The target was a DUF1830 domain-containing protein from Cyanophyceae.

Target sequence: MAQMSAALFDERFEQILCGYVNTTRQVQILRIANPISSWFERVIFPGQRILFFALPITYLEIYSSEIPSTVLMDKILCDRLRINS

Starting nanobody, numbered sequentially along the chain: QLQLVESGGGLVQAGGSLRLSCTASGFTVLMGWFRQGPGKEREFVASILWDEITKYYADSVKGRFTISRDNAKNTLYLQMNSLKSEDTAVYYCATSEVAILDEKGPEGYDYWGKGTRVTVSS

Computed backbone of the complex, before any changes:
């Protein structure tokens, strides 16, 4: 009863390693649009590089914080951000 | 929710060694150790990427501490050698689903353990 296999809930086997670099001069807000359970949001400054695991069918959403509000600027399929194949 | 449980803290004499462990309930891209000494702010100690190879250390611990992780067990380690009284602190395990490679602040970590106390006596 106390044993719950981490392997049964370990989605690493289906996720890919993704990379992204903020090549703009603006602060970006990144969100992973996971359709199932996990989402996260991260502020990324110009020149910063991030690494993350995601399902290839999910999207990285890129927002800018402009006047008057945050605007979705791009939506990138995570499969296109794959570092290793 | 990802859960982190630290262990291995205790009382040790200066010059001694301790090994800390942190078991995570799931895999993450970035794992690290922070510490908070009496009356001080939480400070970065070391971090390691998912590849088990790429590691970063605070200057104050370089050459004395070694970070490692075992991805098969979702476990993070900190081998602390040549301990000094200034290493006395509560040590925290932290993880992130996103690794910002130039960032060492606590703001770059999503999940935190409750800490394990290390006391170095003279």
């Amino acid at each position: 009863m106390a044993q719950m296999s981490a392997a049964l809930f370990d989605e690493r086997f289906e996720q890919i390693l993704c990379g992204y670099v903020n090549t703009t001069r603006q602060v970006q807000i990144l969100r992973i649009a996971n359709p199932i359970s996990s989402w996260f949001e991260r502020v990324i400054f110009p020149g910063q590089r991030i690494l993350f695991f995601a399902l290839p069918i999910t999207y990285l959403e890129i927002y800018s914080s402009e006047i008057p509000s945050t605007v979705l600027m791009d939506k990138i399929l995570c499969d296109r951000l794959r570092i290793n194949s | 929710q990802l859960q982190l449980v630290e262990s291995g803290g205790g009382l040790v004499q200066a010059g001694g060694s301790l090994r800390l462990s942190c078991t995570a309930s799931g895999f993450t891209v970035l794992m690290g150790w922070f510490r908070q000494g009496p009356g001080k702010e939480r400070e970065f100690v070391a971090s390691i990427l998912w590849d088990e190879i790429t590691k970063y250390y605070a200057d104050s611990v370089k050459g004395r501490f070694t970070i490692s992780r075992d991805n098969a067990k979702n476990t993070l380690y900190l081998q602390m050698n040549s301990l000094k009284s200034e290493d006395t602190a509560v040590y925290y395990c932290a993880t992130s689903e996103v690794a910002i490679l130039d960032e060492k602040g606590p703001e770059g970590y999503d999940y935190w353990g409750k800490g394990t106390r290390v006391t170095v006596s003279s």

All structures and binding changes described here were computed, not measured.

## Variant 1: E103R

The E103R variant, modelled in complex with the target, was seemingly a weaker binder than the starting design. Binder E103, in the third complementarity-determining region (CDR3), had only grazed target Q48, yet with arginine there the nanobody could not be placed with confidence. The charge reversal may have been unwelcome near target R42 and R49, but so light a contact did not explain the loss.

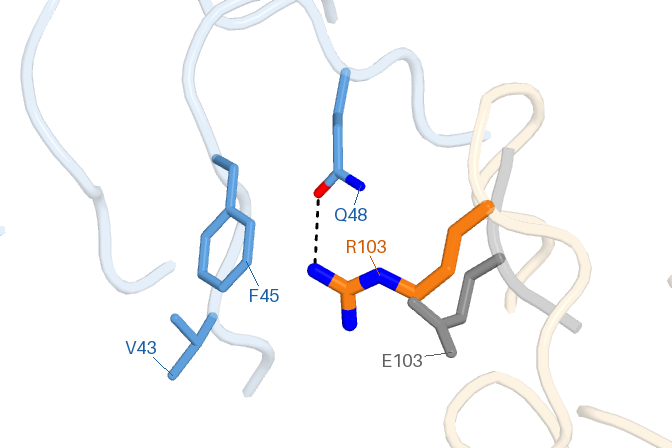
Binder edit E103R, with the old side chain in gray, the new one in orange and target V43, F45 and Q48 in blue. Here and below, any dashes link polar atoms that lie close in one sampled model; a bond that most other predictions lack is treated as absent in the text.

## Variant 2: A99P+D102W

A99P+D102W was evaluated for its effect on binding, and the prediction was strongly unfavorable. Binder A99 had formed a backbone-to-backbone hydrogen bond with L51 in a target strand, whereas binder D102 had no stable partner. The variant gave no reliable complex. Proline lacks an amide hydrogen and could have disrupted the backbone pairing, although its effect was not separated from that of the tryptophan.

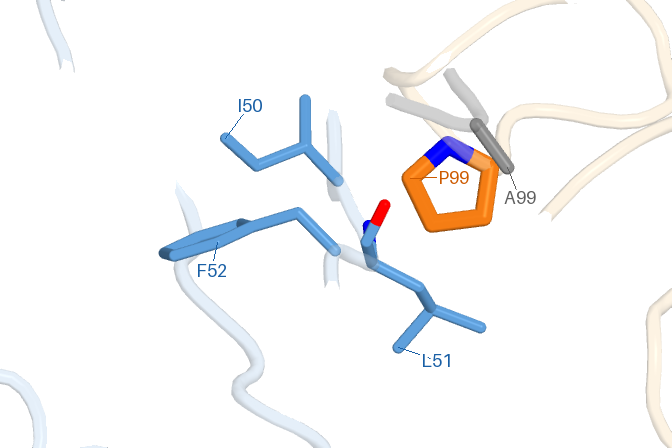
A99P, with the variant laid onto the earlier design's pose, beside target I50, L51 and F52.

## Variant 3: E97N+K104F

With E97N+K104F, predicted affinity for the target improved. Binder E97 had rested against target F40, while N97 instead formed a hydrogen bond to the backbone of W39 in a target loop. Binder position 104 made no lasting contact as either residue. A neutral amide plausibly suited this aromatic neighborhood better than a carboxylate, but neither edit was tested alone. Both were carried forward in the new running best.

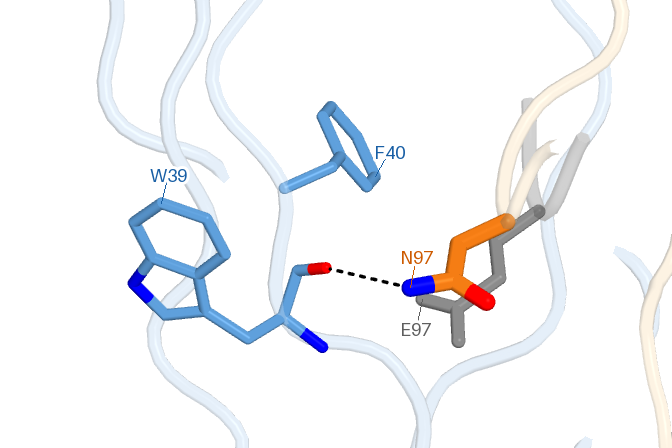
E97N beside target W39 and F40.

## Variant 4: V29E+L49K

The modelled V29E+L49K variant appeared to bind far more weakly than the running best. Binder V29, in CDR1, had packed against target F53, and binder L49 had brushed target L51. After the edits, no dependable binding position emerged. Both put charges opposite nonpolar strand residues, which would probably offer little compensation for the water those charges had to shed.

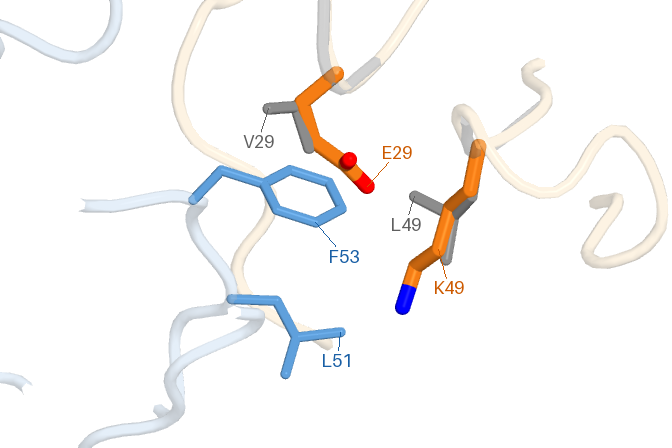
V29E+L49K, laid onto the earlier design's pose, with target L51 and F53.

## Variant 5: I100F

For I100F, the computed effect on binding was unfavorable. Binder I100 had lain against target I44, Q48 and I50, and the phenylalanine variant could not be confidently positioned. A flat, larger ring may have fitted this patch less well than a branched aliphatic chain, even though both are hydrophobic.

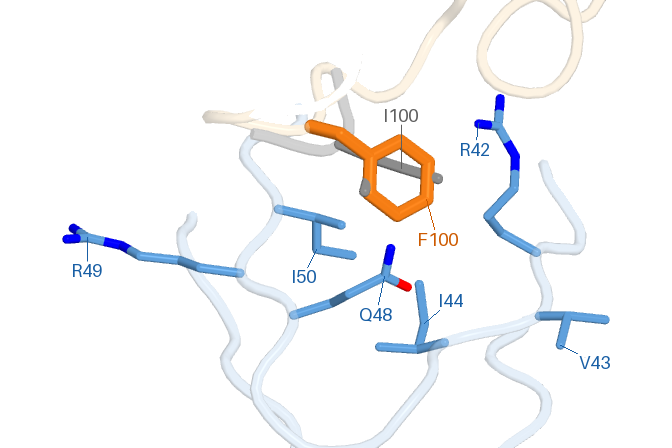
I100F among target R42, I44, Q48 and I50.

## Variant 6: V98F

V98F worsened the predicted affinity. Binder V98 had sat against target F40, R42, I50 and F52, a largely nonpolar patch of strand residues. F98 kept these partners and reached target I32, while binder Y111 gained a contact with target F40. The added contacts did not account for the decline, though the ring may have been too bulky to settle comfortably.

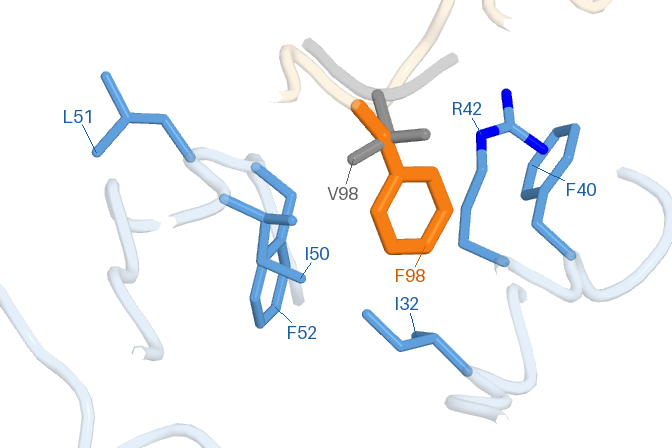
V98F with target I32, F40, R42, I50 and F52.

## Variant 7: V98D

In the modelled complex, V98D seemed a weaker binder than the running best. Binder D98 retained the valine's contacts with target F40, R42, I50 and F52 and added a salt bridge to that arginine. The cost of placing a carboxylate among nonpolar side chains probably outweighed the benefit of the ion pair.

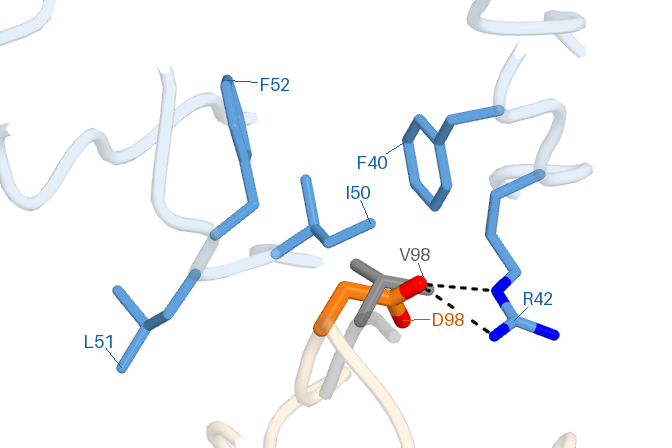
V98D with target F40, R42, I50 and F52.

## Variant 8: V98W

V98W was assessed next, and its predicted effect on binding was unfavorable. Binder W98 touched everything the valine had and extended to target L30 and I32. As with phenylalanine, a longer reach brought no advantage, suggesting that fit mattered more here than the amount of hydrophobic surface.

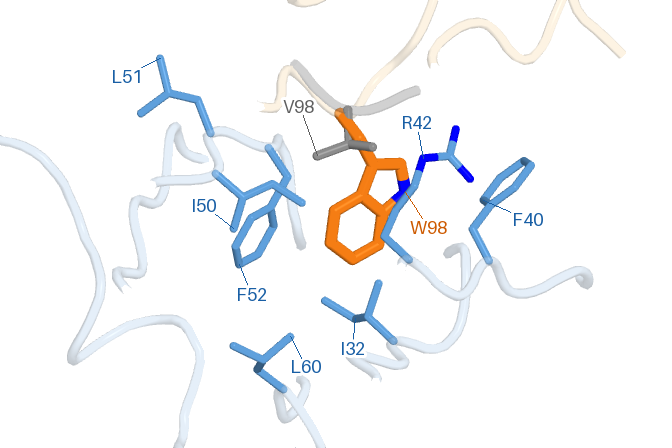
V98W among target I32, F40, R42, I50 and F52.

## Variant 9: S96D+A99S

With S96D+A99S, expected affinity fell sharply. Binder S96 had hydrogen-bonded to target R42, and binder A99 had paired with the backbone of target L51. No trustworthy arrangement was found for the variant. In principle, aspartate could pair with arginine and serine could keep a backbone bond, so the earlier contacts neither explained the loss nor showed which edit caused it.

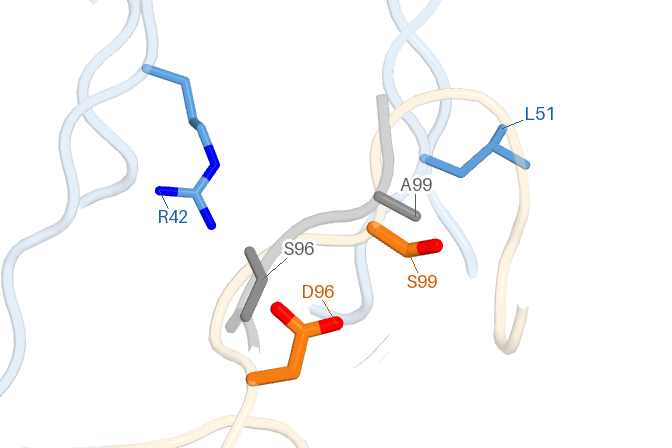
S96D+A99S beside target R42 and L51.

## Variant 10: V98E

The V98E variant was modelled as a much weaker binder. Whereas binder V98 had nestled against target F40, R42, I50 and F52, glutamate left the complex without a well-defined geometry. It combined the charge of aspartate with greater length, and both features probably sat poorly in a site that seemed to prefer compact, nonpolar residues.

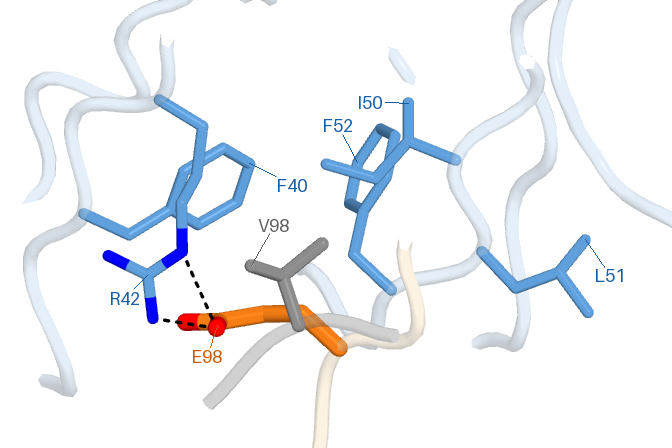
V98E with target F40, R42, I50 and F52.

## Variant 11: L101H+G108D

The binding prediction for L101H+G108D was strongly unfavorable. Binder L101 had shared a backbone hydrogen bond with target R49 and packed against target R49 and L51, while binder G108 had only skimmed target R42. The variant's placement was uncertain. The more polar histidine may have spoiled the packing, or replacing a flexible glycine with aspartate may have disturbed the loop. The paired edits could not distinguish these possibilities.

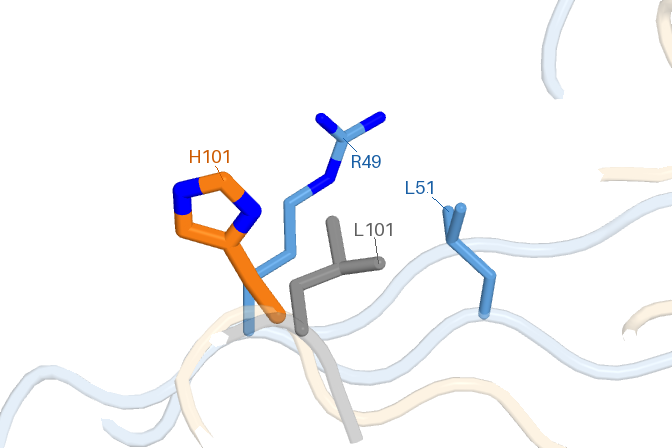
L101H beside target R49 and L51.

## Variant 12: I100F+F104P

I100F+F104P lowered the computed affinity. Binder F100 kept the isoleucine's contacts with target Q48 and I50 but exchanged target I44 for R42. Binder position 104 still had no steady partner. Since I100F alone had also been unfavorable, the ring was a plausible cause, and the proline did not rescue it.

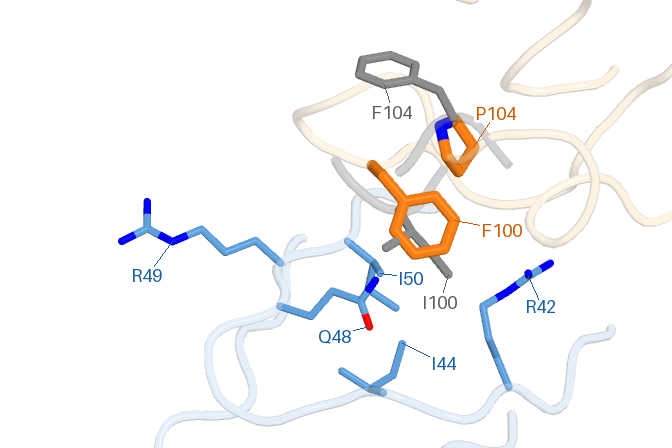
I100F+F104P with target R42, I44, Q48 and I50.

## Variant 13: V98I+G108Y

The V98I+G108Y variant, modelled with the target, was seemingly a stronger binder. Binder I98 met target F40, R42, I50 and F52, just as valine had. At binder position 108, a glancing contact with target R42 became a backbone hydrogen bond, and binder E103 gained a hydrogen bond to target Q48. Tyrosine may have steadied the loop, or isoleucine may have filled its site more closely. Both edits joined the running best.

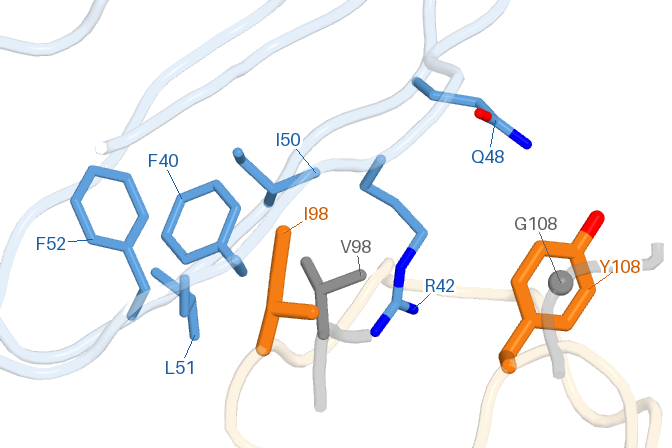
V98I+G108Y with target F40, R42, Q48, I50 and F52.

## Variant 14: F27W+W50T

F27W+W50T was evaluated against the new running best, and the predicted effect was unfavorable. Binder F27 had leaned on target F53, but W27 found no consistent partner. Binder W50, in CDR2, had covered target L17, L51 and F53, and the smaller T50 no longer reached L51. Binder V29 picked up target L51 and F52, apparently too little to offset the aromatic packing lost at one or both edited positions.

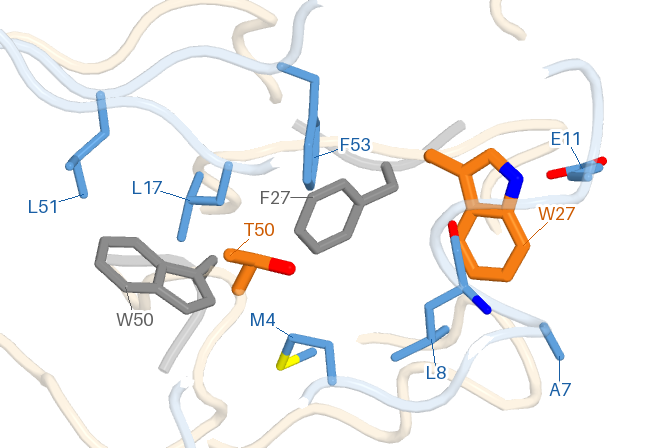
F27W+W50T with target residues including L17, L51 and F53.

## Variant 15: I98P+I100Y

After I98P+I100Y, predicted affinity worsened. Binder P98 kept target F40, R42 and I50 but lost F52. Binder Y100 retained target R42, I44, Q48 and I50 and added a hydrogen bond to the backbone of target V43. Elsewhere, binder V29 reached target F52, and a backbone hydrogen bond to target R42 passed from binder Y108 to N97. These shifts suggested a less suitable seating of the loop, attributable to neither edit alone.

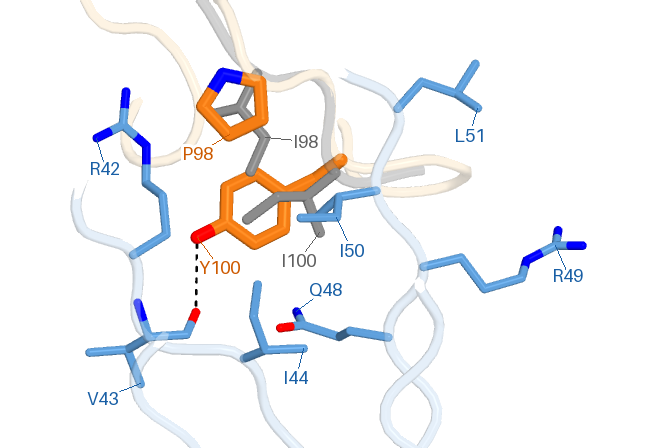
I98P+I100Y among target R42, V43, I44, Q48 and I50.

## Variant 16: V29I

The modelled V29I variant appeared to bind more strongly and became the running best. Binder V29 had contacted only target F53, whereas I29 spanned target L51, F52 and F53. Isoleucine preserves valine's branching and adds a carbon, which probably let it cover more of this hydrophobic strand without crowding it.

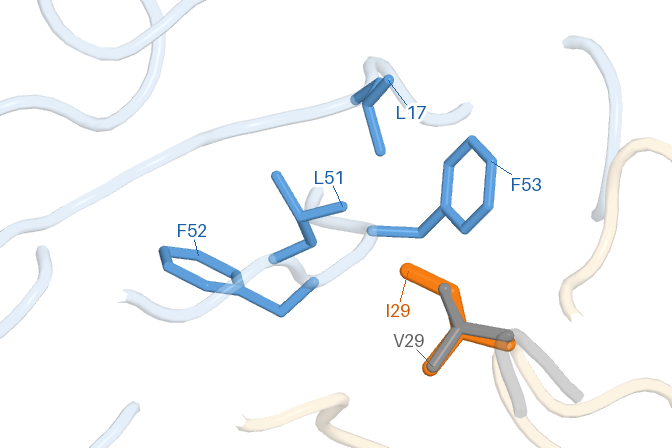
V29I beside target L17, L51, F52 and F53.

## Variant 17: I98V

The computed effect of I98V on binding was about neutral, and the running best kept I98. Either binder residue packed against target F40, R42 and I50. Their near equivalence suggested that G108Y had supplied most of the gain from V98I+G108Y, although this comparison was made with V29I already present.

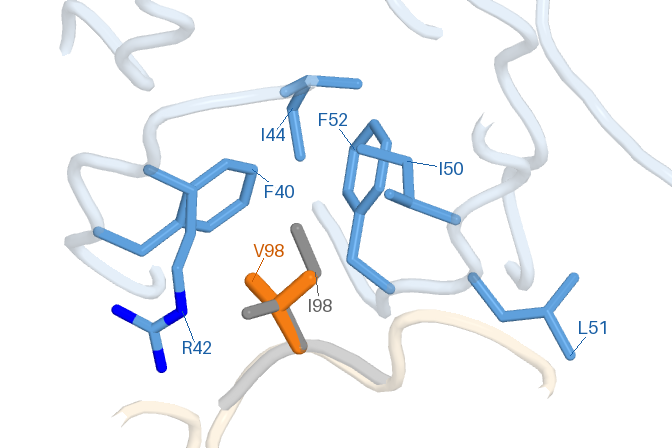
I98V with target F40, R42, I50 and F52.

## Variant 18: I100G

With I100G, predicted affinity dropped steeply. Binder I100 had packed against target I44, Q48 and I50, but glycine made only faint contact with target R49 and I50. Neighboring binder L101 also lost its packing against target L51. Removing the side chain probably both left a gap and loosened this stretch of CDR3.

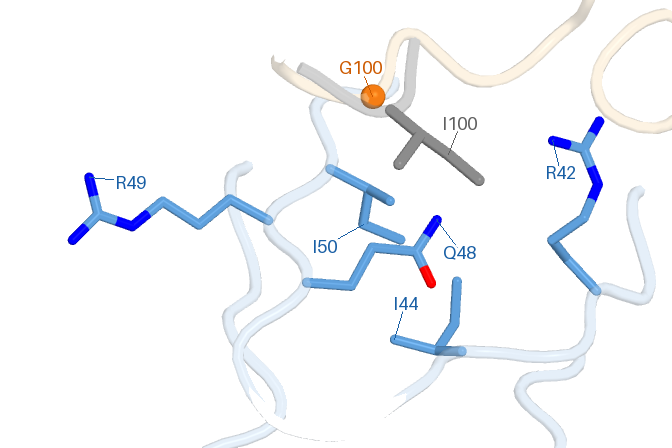
I100G among target I44, Q48, R49 and I50.

## What the predictions favored

The best design overall was variant 16, carrying V29I+E97N+V98I+K104F+G108Y. It was predicted to bind far better than the starting design, with moderate confidence in the modelled interface.

Final sequence: QLQLVESGGGLVQAGGSLRLSCTASGFTILMGWFRQGPGKEREFVASILWDEITKYYADSVKGRFTISRDNAKNTLYLQMNSLKSEDTAVYYCATSNIAILDEFGPEYYDYWGKGTRVTVSS

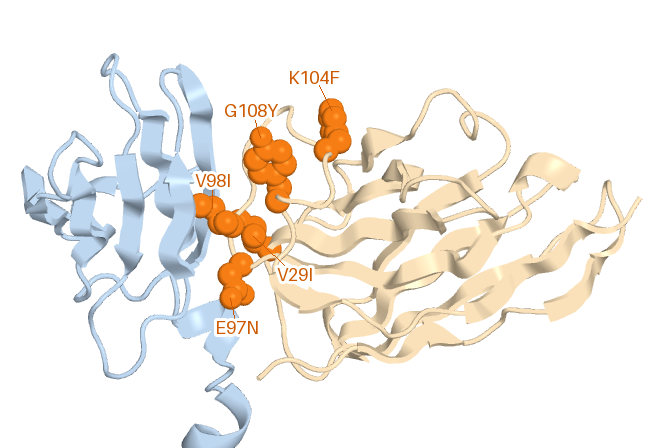
The whole final complex, with the target in pale blue, the binder in pale orange and the side chains that differ from the start as orange spheres.

The predictions favored a CDR3 lying along the target's strands, with binder A99 and L101 bonded backbone to backbone with target L51 and R49, respectively. Branched aliphatic side chains suited this stretch: valine or isoleucine at binder position 98, against target F40, R42 and I50, and isoleucine at position 100, against target I44, Q48 and I50. A second hydrophobic cluster formed around target F53, where binder isoleucine at 29 was preferred alongside the aromatic F27 and W50.

Polar contacts completed the interface. Target R42 took a hydrogen bond from binder S96, a backbone hydrogen bond from binder Y108 and a salt bridge from binder D110. Binder N97, E103 and N71 hydrogen-bonded to target W39, Q48 and R12, respectively, while binder position 104 had no evident contact role.

On the binder, the predictions disfavored aromatic or acidic residues at 98, phenylalanine or glycine at 100, and arginine at 103. Paired edits argued more tentatively against proline at 98 or 99, charges at 29 and 49, and the replacements tried for F27, W50, S96, A99 and L101. Overall, they favored keeping the backbone pairing intact and covering the target's nonpolar strands with closely fitting, uncharged side chains.